# Designing a minibinder for a sugar phosphate isomerase/epimerase

A phenylalanine flanked by acidic loop residues marks the binding site on this target, a sugar phosphate isomerase/epimerase from Actinomycetota.

Target sequence: MFTITGFADEIAHDLDEQIDLLKKLNIKHVEFRSAWDVKVLDLSQEQLDTAKEKLDAAGIKLSAVGSDLGKIQITDPFDEHLERARHGVEVAKFFGAKYIRMFSFFIPEGEDADQYRDEVIKRTRAMVELAEAGGITLLHENEKGIYGDTPERVKDLITTIDSPNYRSIYDAANYVQTGYKPFDEAWPIVKDYVDYVHVKDATVPTEDEPLGIITPAGQGDGQYPELIAELNKSGYNGFVSIEPHLGDFDEFGGLCGPDLWTSAYDALKKLLDDVNAQYN

Starting 64-residue binder: MKTQAEYKDIFREGMRAFREDRKRQGLPPSQSEMALLRWLKENYPEFRDELSLGDLIQLRAMFS

Here is the predicted structure of the unmutated complex.
């Protein structure tokens, strides 16, 4: 059984508007990244209290804290960011969330990612130790520009750290954008480490669109029919998180509004229904 | 000396200005990274000769 969640901050900046659409669609989880134009790890305690009250009143739980952990340059100082990771663990515990989304540091443009491997491992292990102590699982998301932008480096990170509290988010569109066929090439390498799936799609890069164009899931080159069929057949019972990226450029993945967010939800539902999957 | 942090506020403004400019022209939303890059370089002196596609990609990812 799949559990639907998503980045509701692409609906609107205001939390009440995010909750309103989640309730209308009968979605009972959120990947909480931002509210009131403030990142989740930058919210004041008063704002955290307000968010928890509103989410609890609506019967909406966090599937994950949508953190920006690991979204600094690998050459940046780490001490402050490690304290940010400590705060992230406390925020996850405050909301009763099992997961924190995180990343593996930006590599300086034009440089070989492999030269930074040992530093990436060292920093990631430090954050994983905090998560272990707090009973939280960090989810590494593959992303353009970071060390873990390829399935091989994602596997390298997870198998080297070797912790039950360090798992993978699978983002098919991000693999398309880095030159992979997500199901045919990336999935076989990383499938054993995946606890969580982000749902957005992209077309294959071209000279005119070097990152492709974002589409609703199933309408790009993300191989979503194959992926969803395999997840259903293998008994995947985790989250599928709607990440539309269908709106205008803005902070926090862009702002698409309720209509385009609903279109992304409908695209996911179609994929699930086509294989007779159970979901809630 | 040019860090992503130093460009963060200007880039945020630039993304929003690109969106508003398209609205003023009656154009649909755009998800083209190249269209955004060209527009920023044309409209923001801070980016004109300094912003590569790689820089834009990392700045975009910083906000998502």
């Amino acid at each position: 059984m799949f559990t639907i969640t998503g980045f509701a901050d692409e609906i609107a900046h205001d939390l009440d508007e995010q909750i309103d659409l989640l309730k209308k669609l009968n979605i009972k989880h959120v990947e909480f990244r931002s509210a009131w134009d403030v990142k989740v790890l930058d919210l004041s305690q008063e704002q955290l209290d307000t968010a928890k009250e509103k989410l609890d009143a609506a019967g909406i739980k966090l599937s994950a804290v949508g953190s920006d952990l690991g979204k600094i340059q690998i050459t940046d100082p780490f001490d402050e960011h490690l304290e940010r990771a400590r705060h992230g663990v406390e925020v996850a515990k405050f909301f009763g969330a099992k997961y924190i989304r995180m990343f593996s540091f930006f590599i300086p443009e034009g440089e070989d990612a492999d030269q930074y491997r040992d530093e990436v491992i060292k920093r990631t292990r430090a954050m994983v130790e905090l998560a272990e102590a707090g009973g939280i699982t960090l989810l590494h998301e593959n992303e353009k520009g970071i060390y873990g932008d390829t399935p091989e480096r994602v596997k390298d990170l997870i198998t080297t750290i070797d912790s039950p509290n360090y798992r993978s988010i699978y983002d098919a569109a991000n693999y398309v954008q880095t030159g992979y066929k997500p199901f045919d090439e990336a999935w076989p390498i990383v499938k054993d480490y995946v606890d969580y799936v982000h749902v957005k799609d992209a077309t294959v890069p071209t000279e005119d669109e070097p990152l492709g164009i974002i589409t609703p899931a199933g309408q790009g080159d993300g191989q979503y029919p194959e992926l969803i069929a395999e997840l259903n057949k293998s008994g995947y019972n985790g989250f599928v998180s709607i990440e539309p990226h269908l709106g205008d450029f803005d902070e926090f993945g862009g702002l698409c509004g309720p209509d385009l967010w609903t279109s992304a939800y409908d695209a996911l539902k179609k994929l699930l229904d086509d294989v007779n999957a159970q979901y809630n | 000396m040019k860090t992503q942090a130093e460009y963060k506020d200007i880039f945020r403004e630039g993304m929003r200005a690109f969106r508003e400019d398209r609205k003023r022209q009656g154009l649909p939303p755009s998800q083209s990274e190249m269209a955004l890059l060209r527009w920023l370089k044309e409209n923001y002196p801070e980016f004109r000769d300094e912003l590569s596609l790689g820089d834009l990609i990392q700045l975009r990812a910083m906000f998502s």

All structures and changes in binding here are computed, and none is confirmed by measurement. Each trial mutates the best binder so far, called the parent sequence.

## Trial 1: R16V and I57L

R16, in the binder's first helix, forms salt bridges with target D37, D250 and E251. I57, in its C-terminal helix, rests against target K144 and L211. How do R16V and I57L affect the predicted favourability of binding?

It goes down. The variant cannot be placed reliably on the target, so no contacts explain which mutation is responsible.

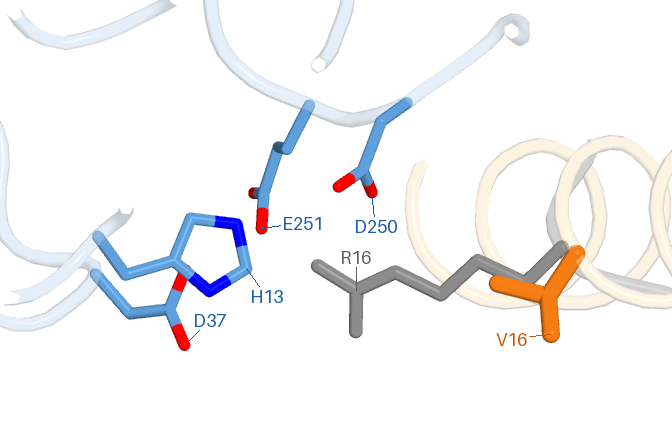
R16V near target D37, D250 and E251, with the old side chain gray, the new one orange and target residues blue. Only one of the repeated predictions is pictured each time, with dashes for its possible hydrogen bonds; the text follows the consensus of the predictions, so the two can differ.

## Trial 2: F18L and S32F

Binder F18, in the first helix, touches target F249, while loop residue S32 hydrogen-bonds to target E209. Is F18L with S32F a gain, a loss or neutral for predicted binding?

A loss, with no dependable model of the complex. Phenylalanine cannot make serine's side-chain hydrogen bond, which may contribute, but neither mutation is tested alone.

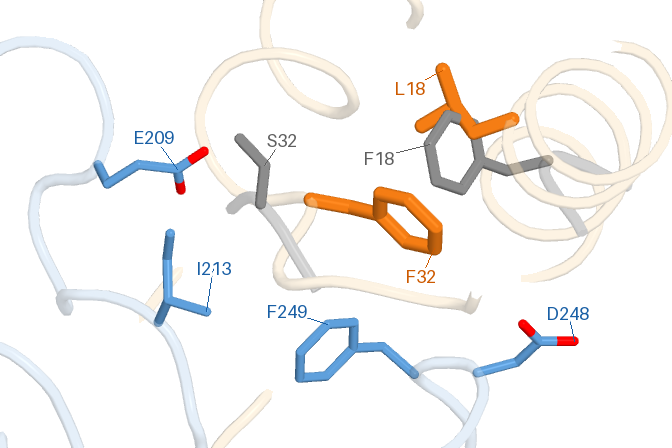
S32F and F18L with target E209, I213, D248 and F249.

## Trial 3: K23R

Binder K23, in the first helix, has no lasting target contact. Where does K23R stand against the parent sequence in predicted binding?

Level, so it is not kept. Arginine also finds no steady partner, which probably explains the small effect.

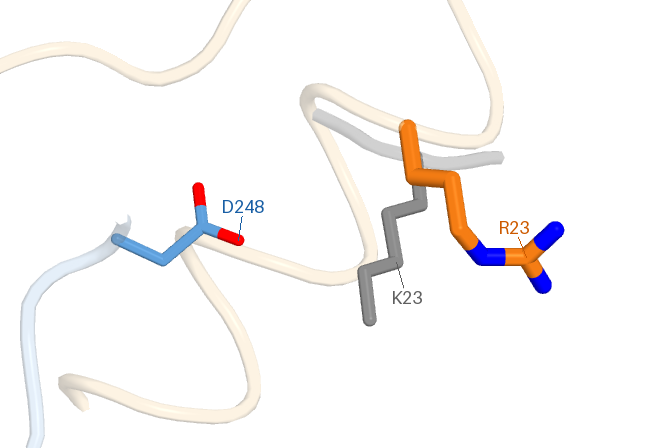
K23R with target D248.

## Trial 4: S32M and F63K

Binder S32 hydrogen-bonds to target E209. F63, near the binder's end, touches target E251 and bonds backbone to backbone with F252. What do S32M and F63K do to the computed favourability of binding?

It falls, and the binder's placement is uncertain. Losing either the hydroxyl or the aromatic ring could be responsible.

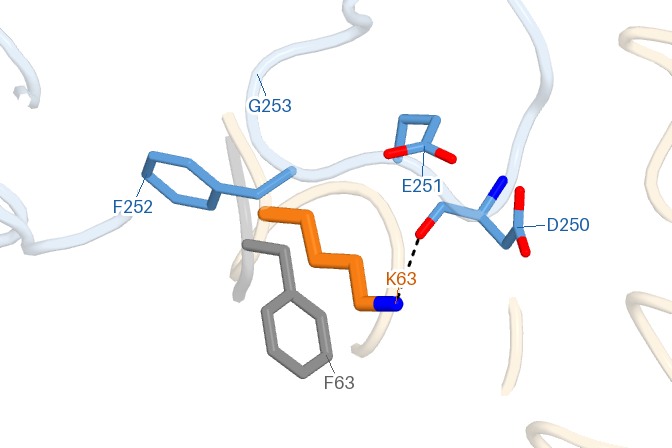
F63K beside target E251, F252 and G253.

## Trial 5: E33M and I57M

Binder E33, in the second helix, lies against target L211 and F249, and I57 against target K144 and L211. Do E33M and I57M amount to a predicted gain, a loss or neither?

Neither, and the parent sequence stays. The methionines keep those partners, and binder Q31 gains packing against target G247 and F249. Flexible methionine apparently covers much the same surface.

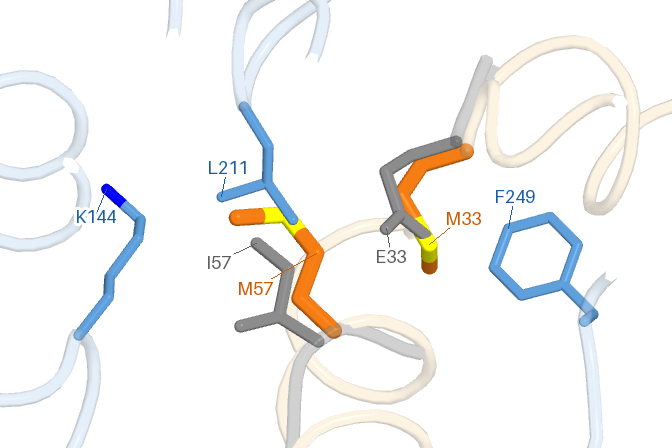
E33M and I57M with target K144, L211 and F249.

## Trial 6: R16G and R60A

Binder R16 pairs with target D37, D250 and E251, while R60, in the C-terminal helix, leans on target F249. Where do R16G and R60A place the design in predicted binding?

Ahead, and both are carried forward. G16 has no steady contact, while A60 still touches F249. Binder F18 shifts from target F249 to D248, which loses contact with binder R19 but gains a salt bridge from R22. Removing long side chains may let the helices settle differently, though neither mutation can be credited alone.

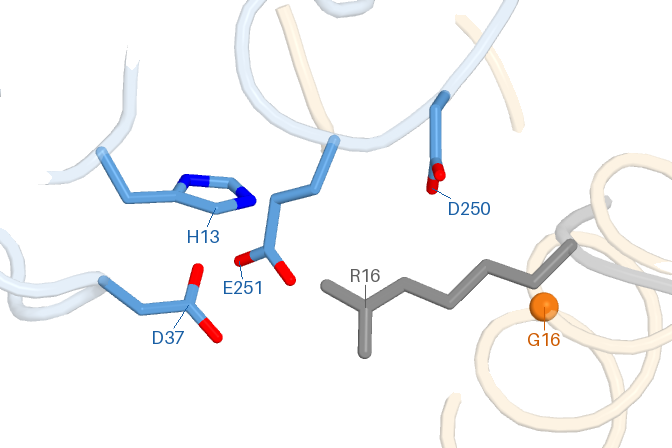
R16G near target D37, D250 and E251.

## Trial 7: R12N and S64H

Binder R12, in the first helix, forms a salt bridge with target E251. Terminal S64 hydrogen-bonds to target K71 through both backbone and side chain. How does predicted binding respond to R12N and S64H?

It weakens. N12 hydrogen-bonds to E251, while H64 keeps the backbone bond and touches target F249. Target D248 loses contacts with binder F18, R22 and S30. The missing charge pair or an ill-fitting histidine may be the cause.

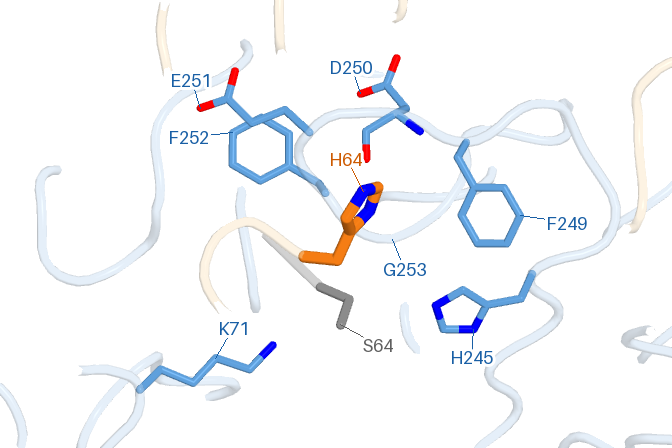
S64H among target K71, H245 and F249.

## Trial 8: E33W and Q58G

Binder E33 now forms a salt bridge with target K144, besides touching L211 and F249. Q58, in the binder's C-terminal helix, rests on target F106 and hydrogen-bonds to Q73 and the I107 backbone. Is E33W with Q58G a predicted gain, a loss or neutral?

A large loss, with no trustworthy bound structure. Tryptophan may be too bulky, while glycine removes glutamine's bonding groups and can destabilize a helix.

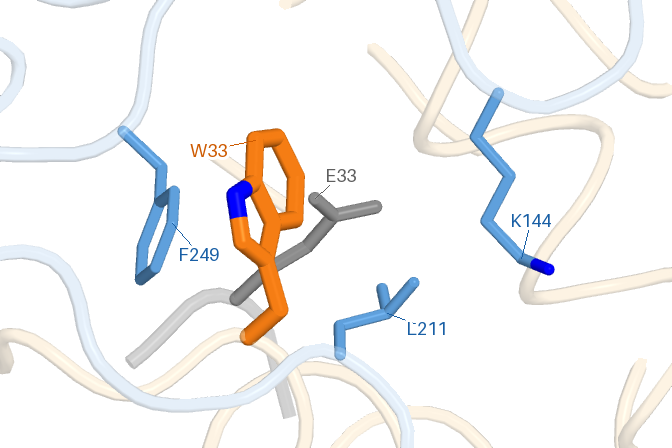
E33W with target K144, L211 and F249.

## Trial 9: M34K and A61Q

Binder M34, in the second helix, touches target P210. A61, in the C-terminal helix, sits against target F106 and bonds through its backbone to K71. Where do M34K and A61Q leave predicted binding relative to the parent sequence?

Far behind, with the binder's position unresolved. Lysine may bring charge into a nonpolar contact, or glutamine may overfill alanine's space.

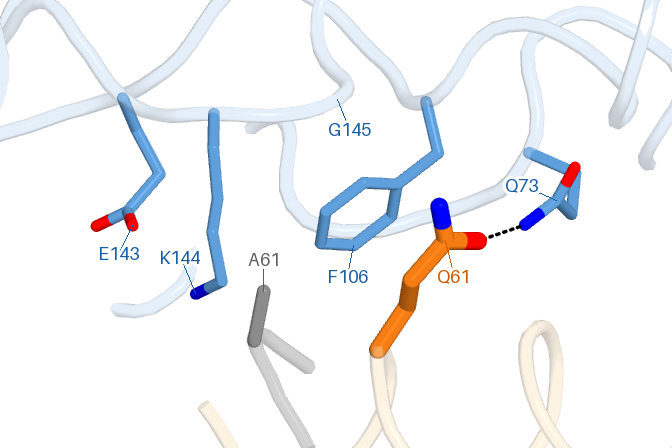
A61Q near target Q73, F106 and E143.

## Trial 10: K41R and S64I

Binder K41, in the second helix, has no steady partner, while S64 bonds to target K71. How do K41R and S64I affect the modelled favourability of binding?

It is essentially unchanged, and neither is kept. R41 stays unpaired. I64 retains the backbone bond and meets target H245 and F249, perhaps offsetting the lost hydroxyl.

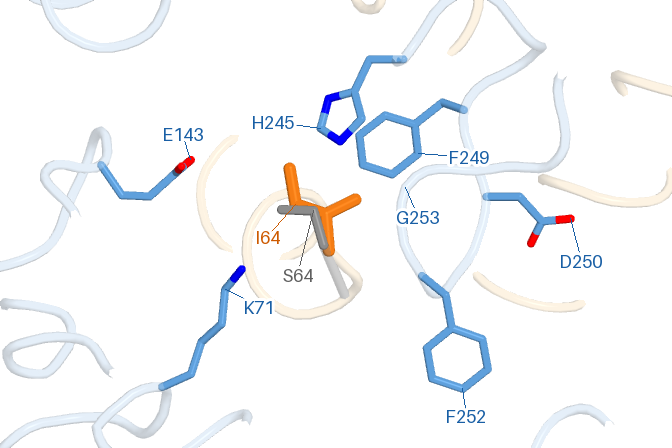
S64I with target K71, H245 and F249.

## Trial 11: S52R and Q58D

Binder loop residue S52 grazes target E109, and Q58 engages target Q73, F106 and I107. Are S52R and Q58D together a gain, a loss or neutral for expected binding?

A loss. R52 lies against E109, and D58 still touches F106 but lacks glutamine's hydrogen bonds. Binder R22 and S30 also lose contacts with target D248. The missing bonds, and D58's negative charge near E109, plausibly outweigh the added packing.

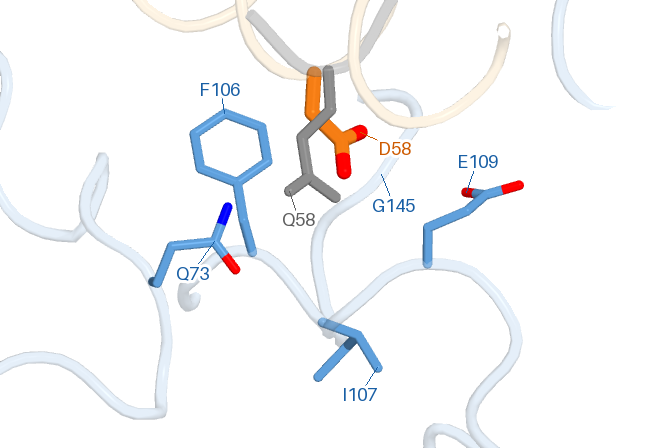
Q58D with target Q73, F106, I107 and E109.

## Trial 12: Q31R and S52M

Binder loop residue Q31 touches target L246 and bonds to the I214 backbone through both backbone and side chain. Binder S52 brushes target E109. Where does Q31R with S52M stand in predicted binding?

Ahead, and both join the parent sequence. R31 keeps the backbone bond and the L246 contact, trading the side-chain bond for packing against I214. M52 has no steady contact here. Arginine's long stem may suit this nonpolar patch, but its contribution is not isolated.

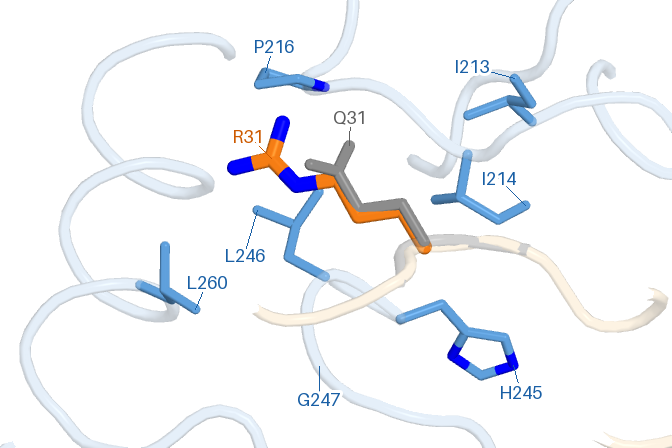
Q31R beside target I214, P216 and L246.

## Trial 13: S64H

Binder S64 still holds target K71 through backbone and side chain. What does S64H alone do to the predicted favourability of binding?

It drops. H64 keeps the backbone bond and touches target H245. Target D248 gains contact with binder P29 but loses contacts with R22 and S30, and binder M15 leaves target E251. Since isoleucine is tolerated without a hydroxyl, histidine's shape or polarity is the likelier problem.

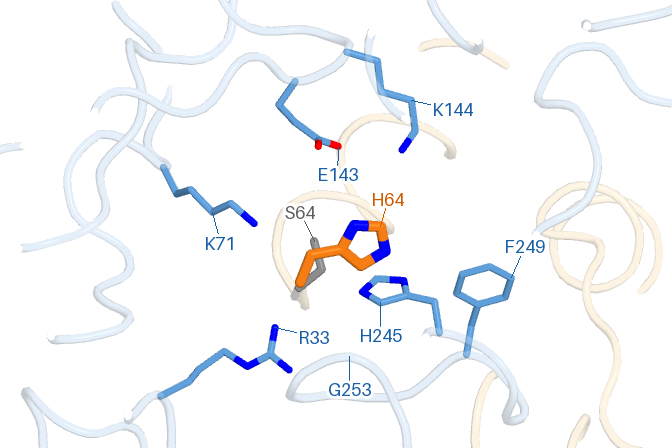
S64H near target K71, E143 and H245.

## Trial 14: P29G and R38L

Binder loop residue P29 rests on target G247. R38, in the second helix, pairs with target E209 and bonds to the D208 backbone. Do P29G and R38L bring a predicted gain, a loss or no change?

A large loss. G29 only skims target L246, G247 and D248, L38 has no steady partner, and binder R22 and S30 lose contacts with D248. A looser loop and the missing arginine interactions may both contribute.

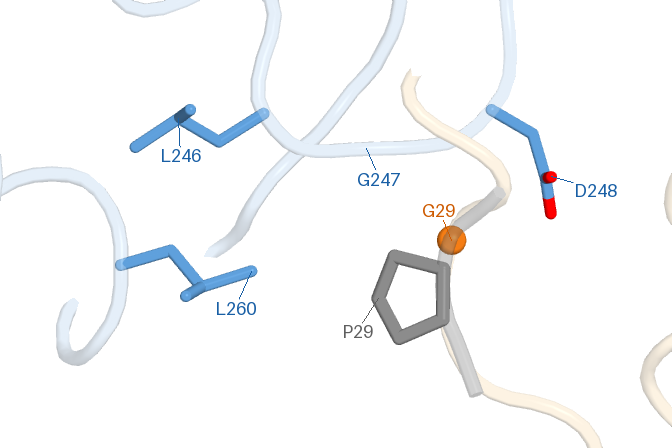
P29G beside target L246, G247 and D248.

## Trial 15: A60L

Binder A60 touches target F249. Where does A60L stand against the parent sequence in computed binding?

Ahead, and it is kept. L60 itself makes no steady target contact. Binder F18 returns to target F249, and binder R19 touches target D248 and bonds to the F249 backbone. Meanwhile, binder R22 leaves target D248, and M15 leaves target E251. The benefit is probably indirect, perhaps through altered packing between the binder's helices.

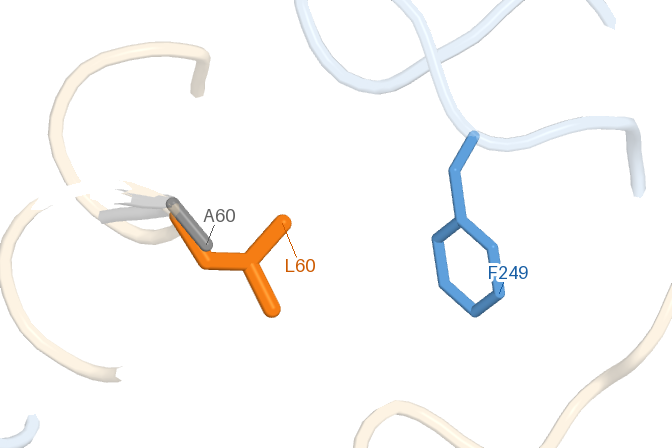
A60L with target F249.

## What this target wants from a binder

The best design carries R16G, Q31R, S52M and R60L. Its predicted binding is far better than the starting design's, and its interface is modelled with confidence.

Final sequence: MKTQAEYKDIFREGMGAFREDRKRQGLPPSRSEMALLRWLKENYPEFRDELMLGDLIQLLAMFS

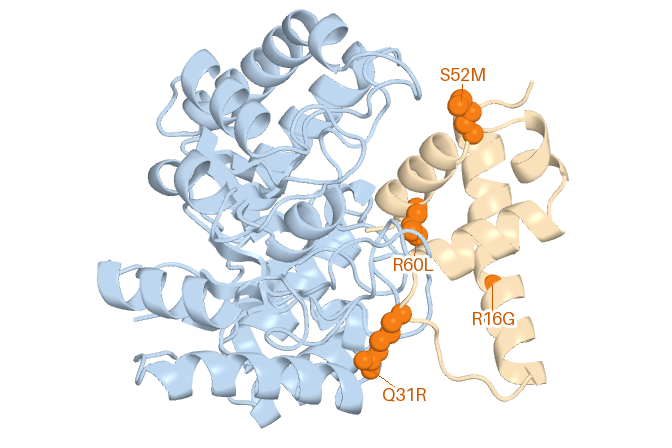
The final complex, with the target pale blue, the binder pale orange and side chains changed from the start as orange spheres.

The predictions favor surrounding target F249 with nonpolar binder residues M15, F18 and L36, while binder R12 and R19 pair with the neighbouring acids E251 and D250. Position 16 needs no salt bridge, and position 60 does better with leucine than alanine.

In the binder's middle, the favored arrangement has P29 against target G247 and D248, R31 along target I214 and L246, and M34 on target P210. Polar S32 and R38 bond to target E209 and D208. Toward the C-terminus, it has hydrogen-bonding glutamine at 58 and small alanine at 61 beside target F106, aromatic F63, and serine or isoleucine at 64. Positions 33 and 57 together tolerate methionine.

The predictions disfavor histidine at 64. Paired mutations, where blame is less certain, also argue against large nonpolar residues at 32, glycine or aspartate at 58, and especially the combinations E33W with Q58G, M34K with A61Q, and P29G with R38L.